A serine on a helix, next to the edge of a β-strand, marks this site on an aspartate kinase from Oscillospiraceae. All structures and outcomes below were computed from predicted complexes, and none was measured.

Target: MIKTITDIEFFPEVAIVTLNNIPNTPSSIANILSVIAENGISIDMISQTEPYKDKINLSFTLSQDDLSEVIGLTGKFKSLAPSIKADINGNNTKILLSGDGMRSESGVAAELFSLFAKENIRVKLITTAETEISCLIDIKDVEAAKKILL

Starting binder, a 72-residue minibinder: DEDDVELHMSPEDLIQVLRQLLARLRRRPDDREERARLIDIARQLAEQFPDTDDPEARAELEDILREFREAQ

The binder's N-terminal loop ran along the target strand at K85–I88, and its first two helices faced the target helix bearing that serine, S68. Residues numbered 64 and above here are the target's, and lower numbers are the binder's unless stated. Each step was made on the reference, the best design up to that point.

## Step 1: D4Q and V5M

In the binder's loop, D4 grazed target K78, and V5 lay against T74, K78, I84 and K85. Checked in silico, the pair looked like a wash. Q4 stayed marginal, while the longer M5 kept valine's partners and also reached F77, with no evident benefit. Neither was kept.

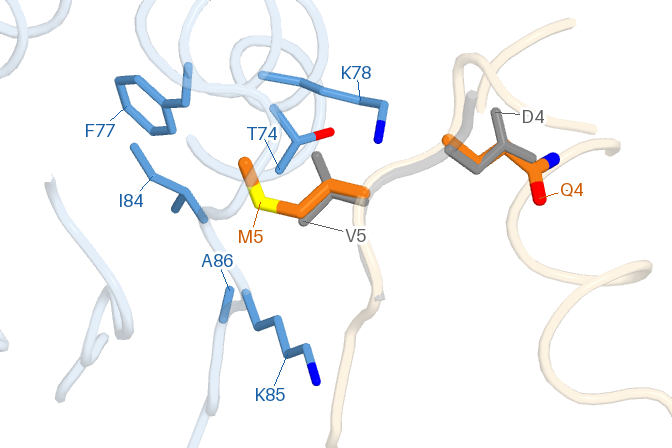
V5M and D4Q near target T74, F77, K78, I84 and K85, with old side chains gray, new ones orange and target residues blue. These views use one predicted model apiece and draw its polar contacts as dashes; the text follows the consensus of the predictions, so the two can differ.

## Step 2: D4Q and E12Y

D4Q was paired with a change at E12, on helix 1, which only brushed target N91. The substitutions were predicted to be about neutral for affinity. Y12 rested against N91, but Q16 lost its hold on Q64, so gain and loss may have cancelled. The reference stood.

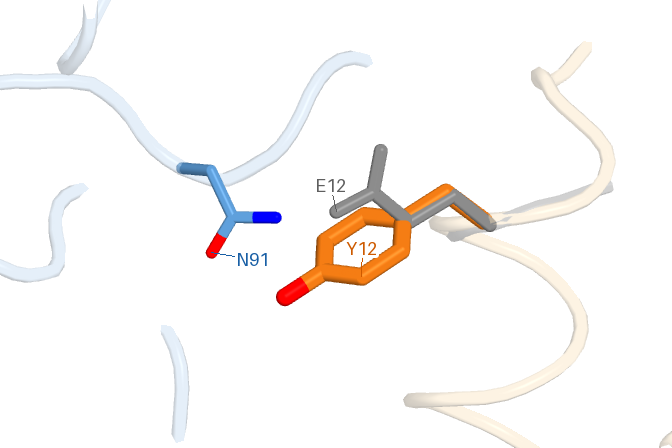
E12Y beside target N91.

## Step 3: D4S and L21F

D4 lay at the fringe of target K78, and L21, on helix 1, leaned on S68. Carrying both substitutions, the binder was expected to bind much like the reference. The S4 backbone hydrogen-bonded to K78 and the F21 ring extended to I71, but the H8–D87 hydrogen bond and V17–S68 contact disappeared. This apparently even trade was not retained.

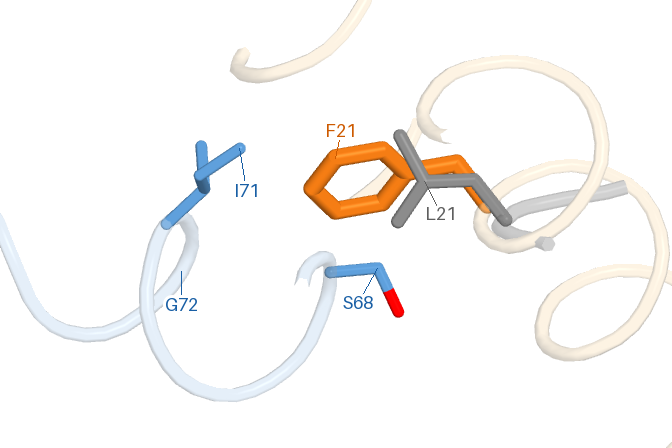
L21F with target S68, I71 and G72.

## Step 4: D4K, E6D and Q20E

Unlike peripheral D4, E6 formed a salt bridge with target K85 and paired its backbone with A86. Q20, on helix 1, hydrogen-bonded to S68 and the Q64 and S68 backbones, and touched D65. In silico, the set looked like a downgrade and was dropped.

K4 remained peripheral, the shorter D6 lost the salt bridge, and E20 made no stable contact. Glutamate cannot donate hydrogen bonds as glutamine does, and may have been repelled by D65. The H8–D87 and Q16–Q64 bonds also went, so the loss had several possible sources.

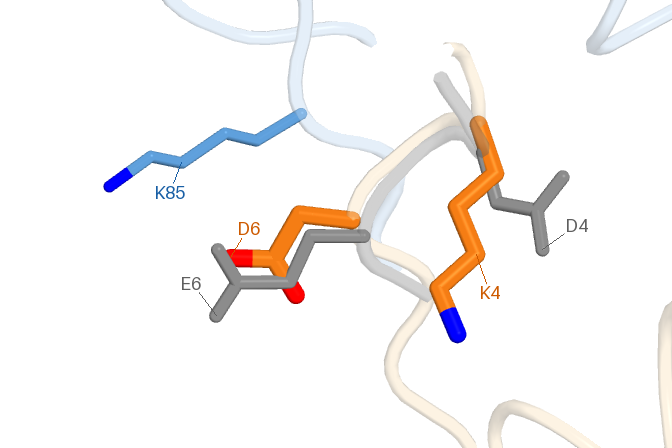
E6D and D4K with target K85.

## Step 5: Q16R and Q20L

Q16 hydrogen-bonded to target Q64 and N91, one helical turn from Q20 and its network around S68. The substitutions reduced predicted affinity and were discarded. R16 still touched Q64 and N91, and L20 touched D65, but neither made hydrogen bonds. Contact alone probably could not replace the amides on this polar patch.

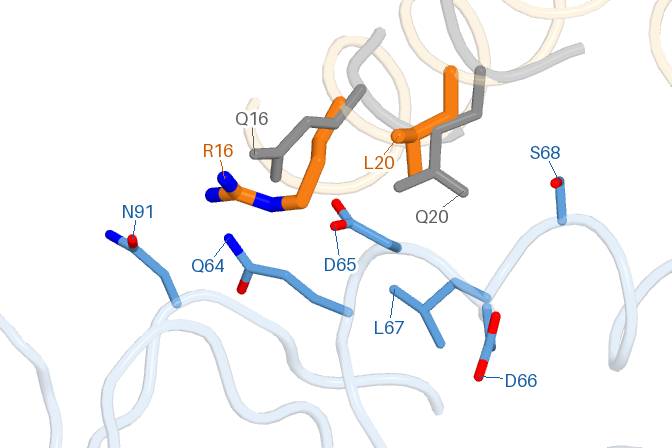
Q20L and Q16R with target Q64, D65, S68 and N91.

## Step 6: E6R, Q16P and R37A

E6 paired with target K85, Q16 bonded to Q64 and N91, and R37, on helix 2, skimmed G72. Carrying these substitutions, the binder was modelled to bind worse than the reference, which stayed.

The pose shifted. R6 bonded through its backbone to A86 and I88, D4 took over the K85 salt bridge, and V5 left K78, I84 and K85. P16 disengaged, and A37 just reached G75. Reversing a charge beside lysine and putting proline in a helix were both plausible costs.

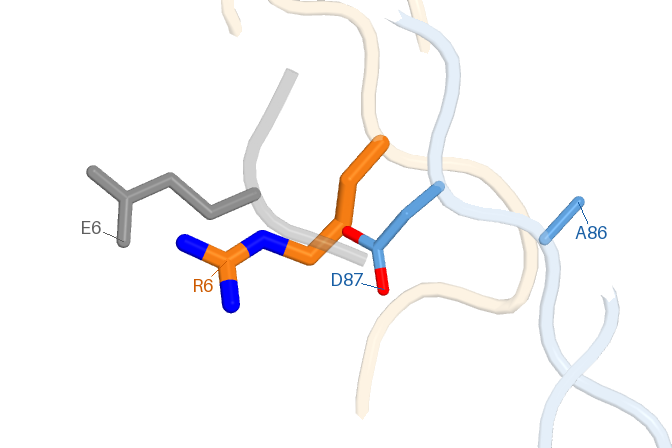
E6R near target A86 and D87, with the old binder laid onto the new pose.

## Step 7: R37F and I41L

On helix 2, R37 made glancing contact with target G72, and I41 sat against it. Checked in silico, the pair looked like an upgrade and became the reference.

F37 now covered G72, L41 lightly touched S68, I71 and G72, and V5 lost contact with K85. Glycine leaves the helix backbone exposed, which may suit a flat ring better than a flexible, charged arginine. Neither substitution was tested alone, so they shared the credit.

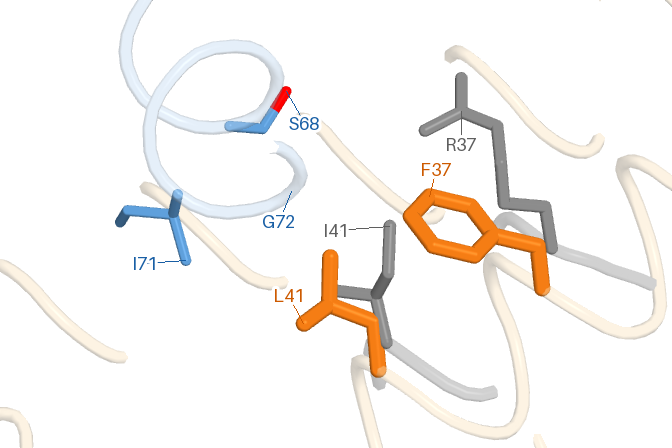
I41L and R37F with target S68, I71 and G72.

## Step 8: D3Y and V5A

The D3 backbone hydrogen-bonded to target K78, and V5 nestled among T74, K78 and I84. The substitutions lowered predicted affinity and were not kept. Neither Y3 nor A5 held a steady contact. Alanine was probably too small for a spot that had accepted valine and methionine, though D3Y may also have contributed.

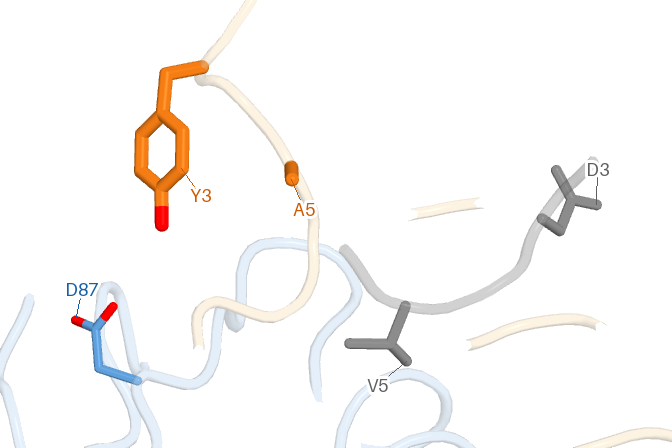
V5A and D3Y with target D87, the old binder laid onto the new pose.

## Step 9: E12Q, Q16R and L41V

E12 had no lasting partner, Q16 hydrogen-bonded to target Q64, and L41 brushed S68, I71 and G72. Carrying this set, the binder was predicted to bind far worse, so the reference remained.

In a shifted pose, R16 formed a salt bridge with the target's E13, Q12 stayed free, and V41 only grazed I71. D4 engaged K78 and A86, while V5 left K78 and I84 and E6 lost its packing against K85. The new charge pairs apparently did not make up for a displaced loop.

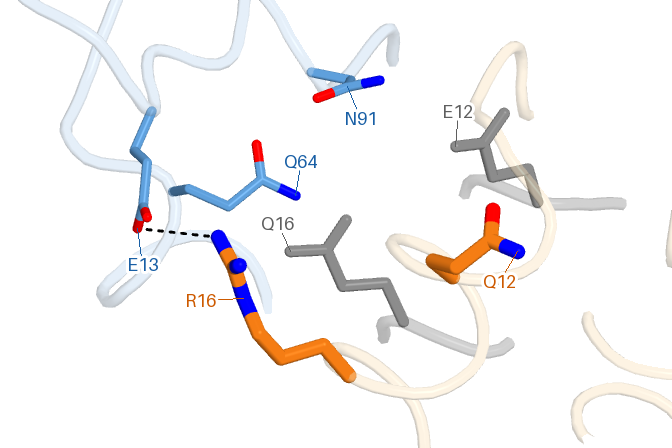
Q16R and E12Q with target E13, Q64 and N91.

## Step 10: L7N, E12D and R24Y

Loop residue L7 lightly touched target I71, T74 and A86, and E12 was unengaged. R24, on helix 1, hydrogen-bonded to the side chain and backbone of S68 and lay against E69. In silico, this looked like a severe downgrade and was dropped.

The variant could not be placed reliably, so no new contacts could be read. Making position 7 polar and removing the arginine were likelier causes than shortening E12.

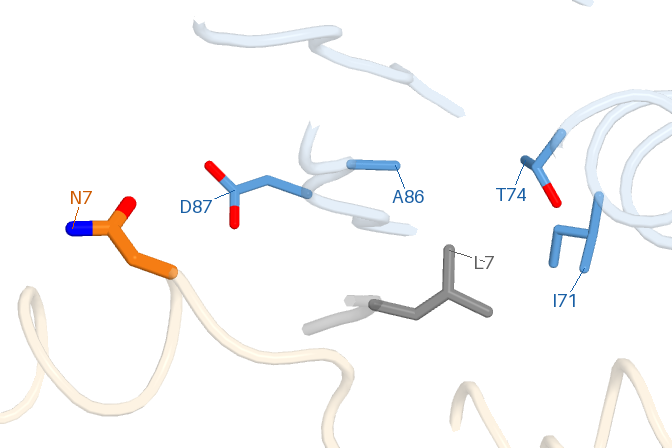
L7N near target I71, T74, A86 and D87, with the variant laid onto the earlier design's pose.

## Step 11: D3Y, E6I and R24Y

D3 bonded to target K78, E6 to K85 and A86, and R24 to S68. The substitutions sharply reduced predicted affinity and were set aside.

Y24 lost steady contact, Y3 merely skimmed K85, and I6 bonded through its backbone to A86 and I88. The loop seemed to slip along the strand: D4 paired with A86 in place of H8, and V5 moved from K78 and I84 to I88. Losing charged residues on both loop and helix may have freed the pose to shift.

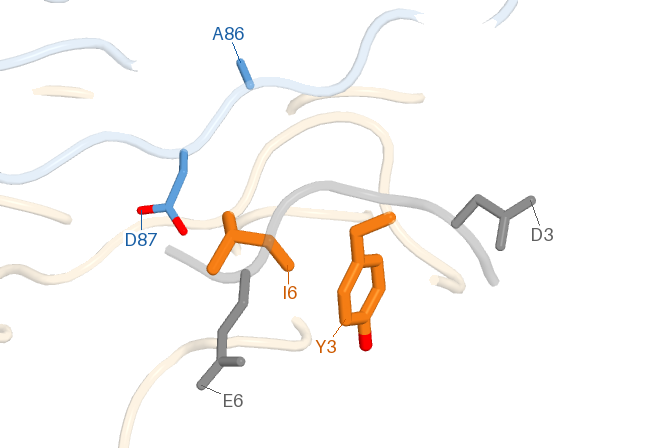
E6I and D3Y near target A86 and D87, with the old binder laid onto the new pose.

## Step 12: D3V and L45F

D3 held its backbone bond to target K78, and L45, on helix 2, rested on I71. Carrying the pair, the binder was expected to bind worse than the reference, and neither was retained.

V3 touched T74 and K78 and F45 still met I71, but the pose moved. V5 gave up T74, K78 and I84 for A86, and E6 approached the like-charged D87. The new valine may have competed for V5's place, or the larger ring may have nudged the binder.

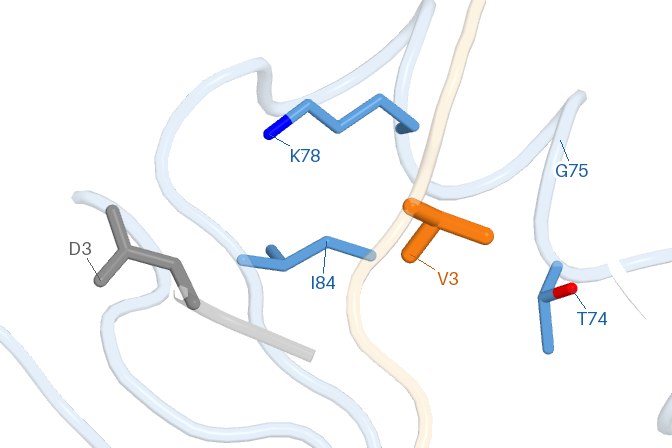
D3V with target T74, G75, K78 and I84, the old binder laid onto the new pose.

## Step 13: L7H, Q20M and R24Q

L7 lay loosely by target I71, T74 and A86, while Q20 and R24 both hydrogen-bonded to S68. Checked in silico, the set looked like a large downgrade and was discarded.

The binder took a different pose, with H7 at the target's E13, M20 against S68 and Q24 bonded to the G72 backbone. Losing the hydrogen bonds around S68 probably removed much of what had oriented helix 1.

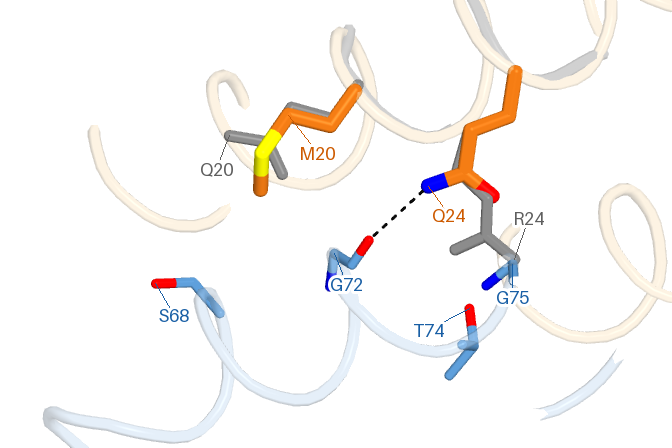
Q20M and R24Q with target S68, G72, T74 and G75, the old binder laid onto the new pose.

## Step 14: Q16W and V17L

Q16 hydrogen-bonded to target Q64, and its neighbor V17 fitted against L67, S68 and I71. The substitutions greatly reduced predicted affinity, leaving the reference in place.

W16 touched Q64 without bonding, L17 kept only S68, and Q20 lost D65 and its bonds to the target backbone. The added bulk may have pried helix 1 out of position, outweighing the contacts gained by V5, F37 and L41.

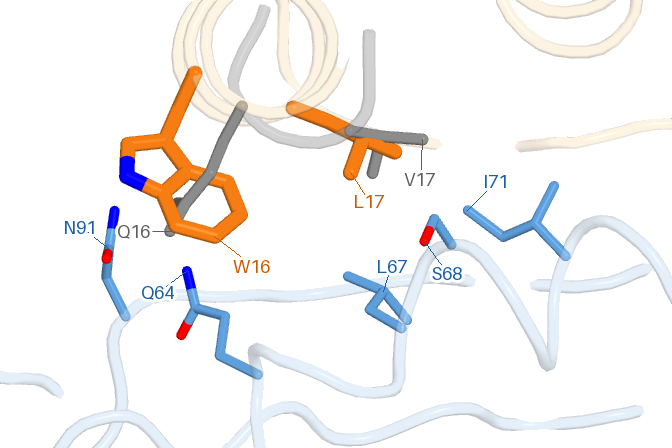
V17L and Q16W with target Q64, L67, S68, I71 and N91.

## Step 15: D3P, D4S and R24V

D3 and D4 flanked target K78, and R24 spanned S68 and E69. Carrying these substitutions, the binder was predicted to bind far worse, and they were dropped.

No trustworthy pose emerged. D4S had been tolerated in step 3, pointing toward the other changes. Valine cannot match arginine's reach or hydrogen bonds, and proline may have constrained the loop.

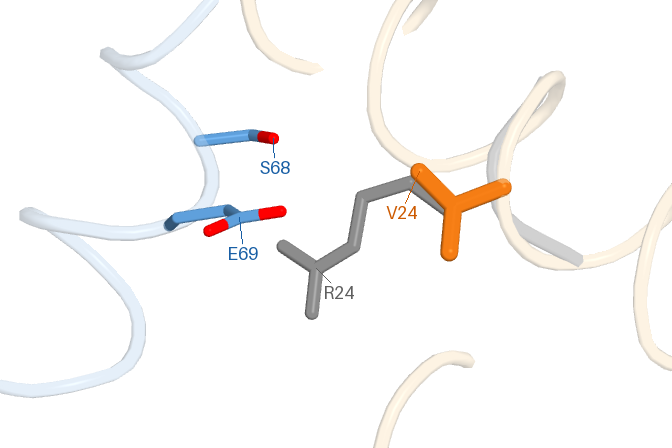
R24V near target S68 and E69, with the variant laid onto the earlier design's pose.

## Step 16: L7I, H8T and F49A

L7 only grazed target I71, T74 and A86. H8 paired its backbone with A86 and I88 and touched D87, while F49, in a later loop, had no stable target contact. In silico, the set looked like an upgrade and became the reference.

I7 settled against T74 and A86, and T8 kept the backbone pairing without the D87 contact. Both are β-branched and favor extended conformations, which may have steadied the loop along the strand. A49 remained off the interface, so contacts could not explain any part it played.

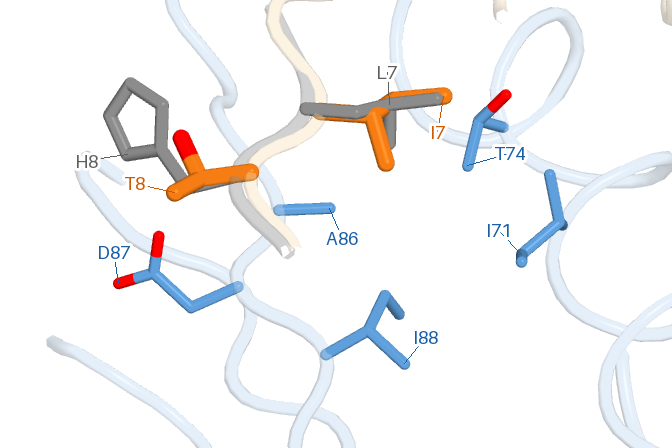
H8T and L7I with target I71, T74, A86, D87 and I88.

## Step 17: E6D, I7F and L45V

E6 formed its salt bridge with target K85, I7 lay against T74 and A86, and L45 covered I71. The substitutions cut predicted affinity steeply and were not kept.

D6 again lost the salt bridge, V45 scarcely reached I71, and R24 left E69. F7 added I71 to its contacts, and D4, T8 and L41 made gains too. Shortening positions 6 and 45 may have outweighed these, or the ring may have suited the strand pairing poorly.

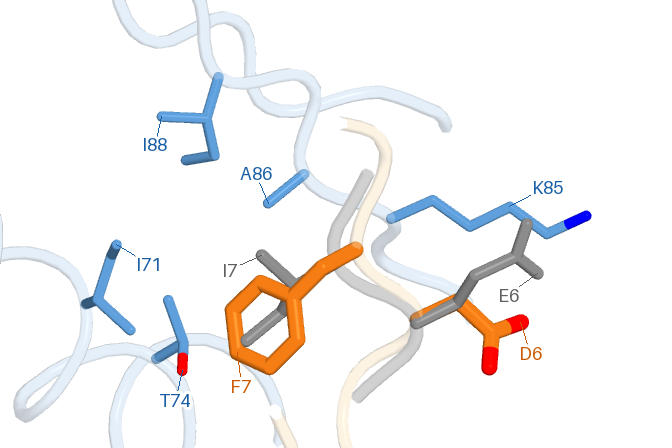
I7F and E6D with target I71, T74, K85, A86 and I88.

## What the target wants

The best design came from step 16 and carried L7I, H8T, R37F, I41L and F49A. Its modelled interface was confident, and it was predicted to bind far better than the start.

Final binder: DEDDVEITMSPEDLIQVLRQLLARLRRRPDDREERAFLIDLARQLAEQAPDTDDPEARAELEDILREFREAQ

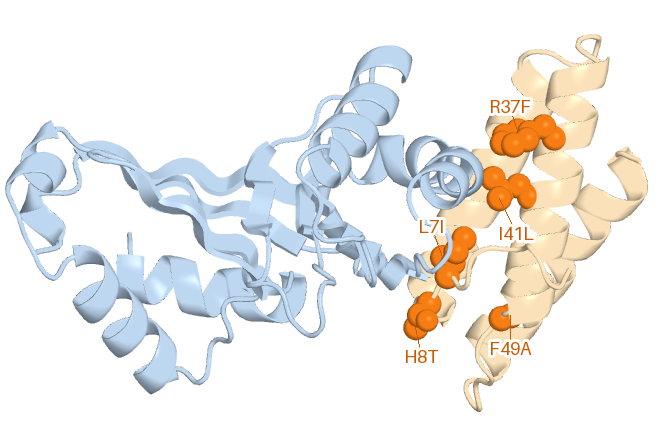
The final complex, with the target pale blue, the binder pale orange and side chains that differ from the start as orange spheres.

Because substitutions came in groups, preferences at single positions remained inferences. Along the target strand, the predictions favored backbone pairing from binder positions 6 and 8 to A86 and I88. They favored valine or methionine at 5, a glutamate long enough to reach K85 at 6, and β-branched I7 and T8. M9 against I88 and D13 bonded to G90 were never varied.

On the target helix, they favored hydrogen-bonding Q16, Q20 and R24 around Q64 and S68, with a compact V17 against L67 and I71. Helix 2 did best with nonpolar cover: F37 over G72, and L41 and L45 on I71. Positions 4, 12 and 21 tolerated some change.

The predictions disfavored every design that replaced D3, E6, Q16, Q20 or R24, as well as those with alanine at 5, a polar or aromatic residue at 7, added bulk at 16 and 17, or valine at 41 or 45. New contacts did not help when they came with a loop displaced along the strand.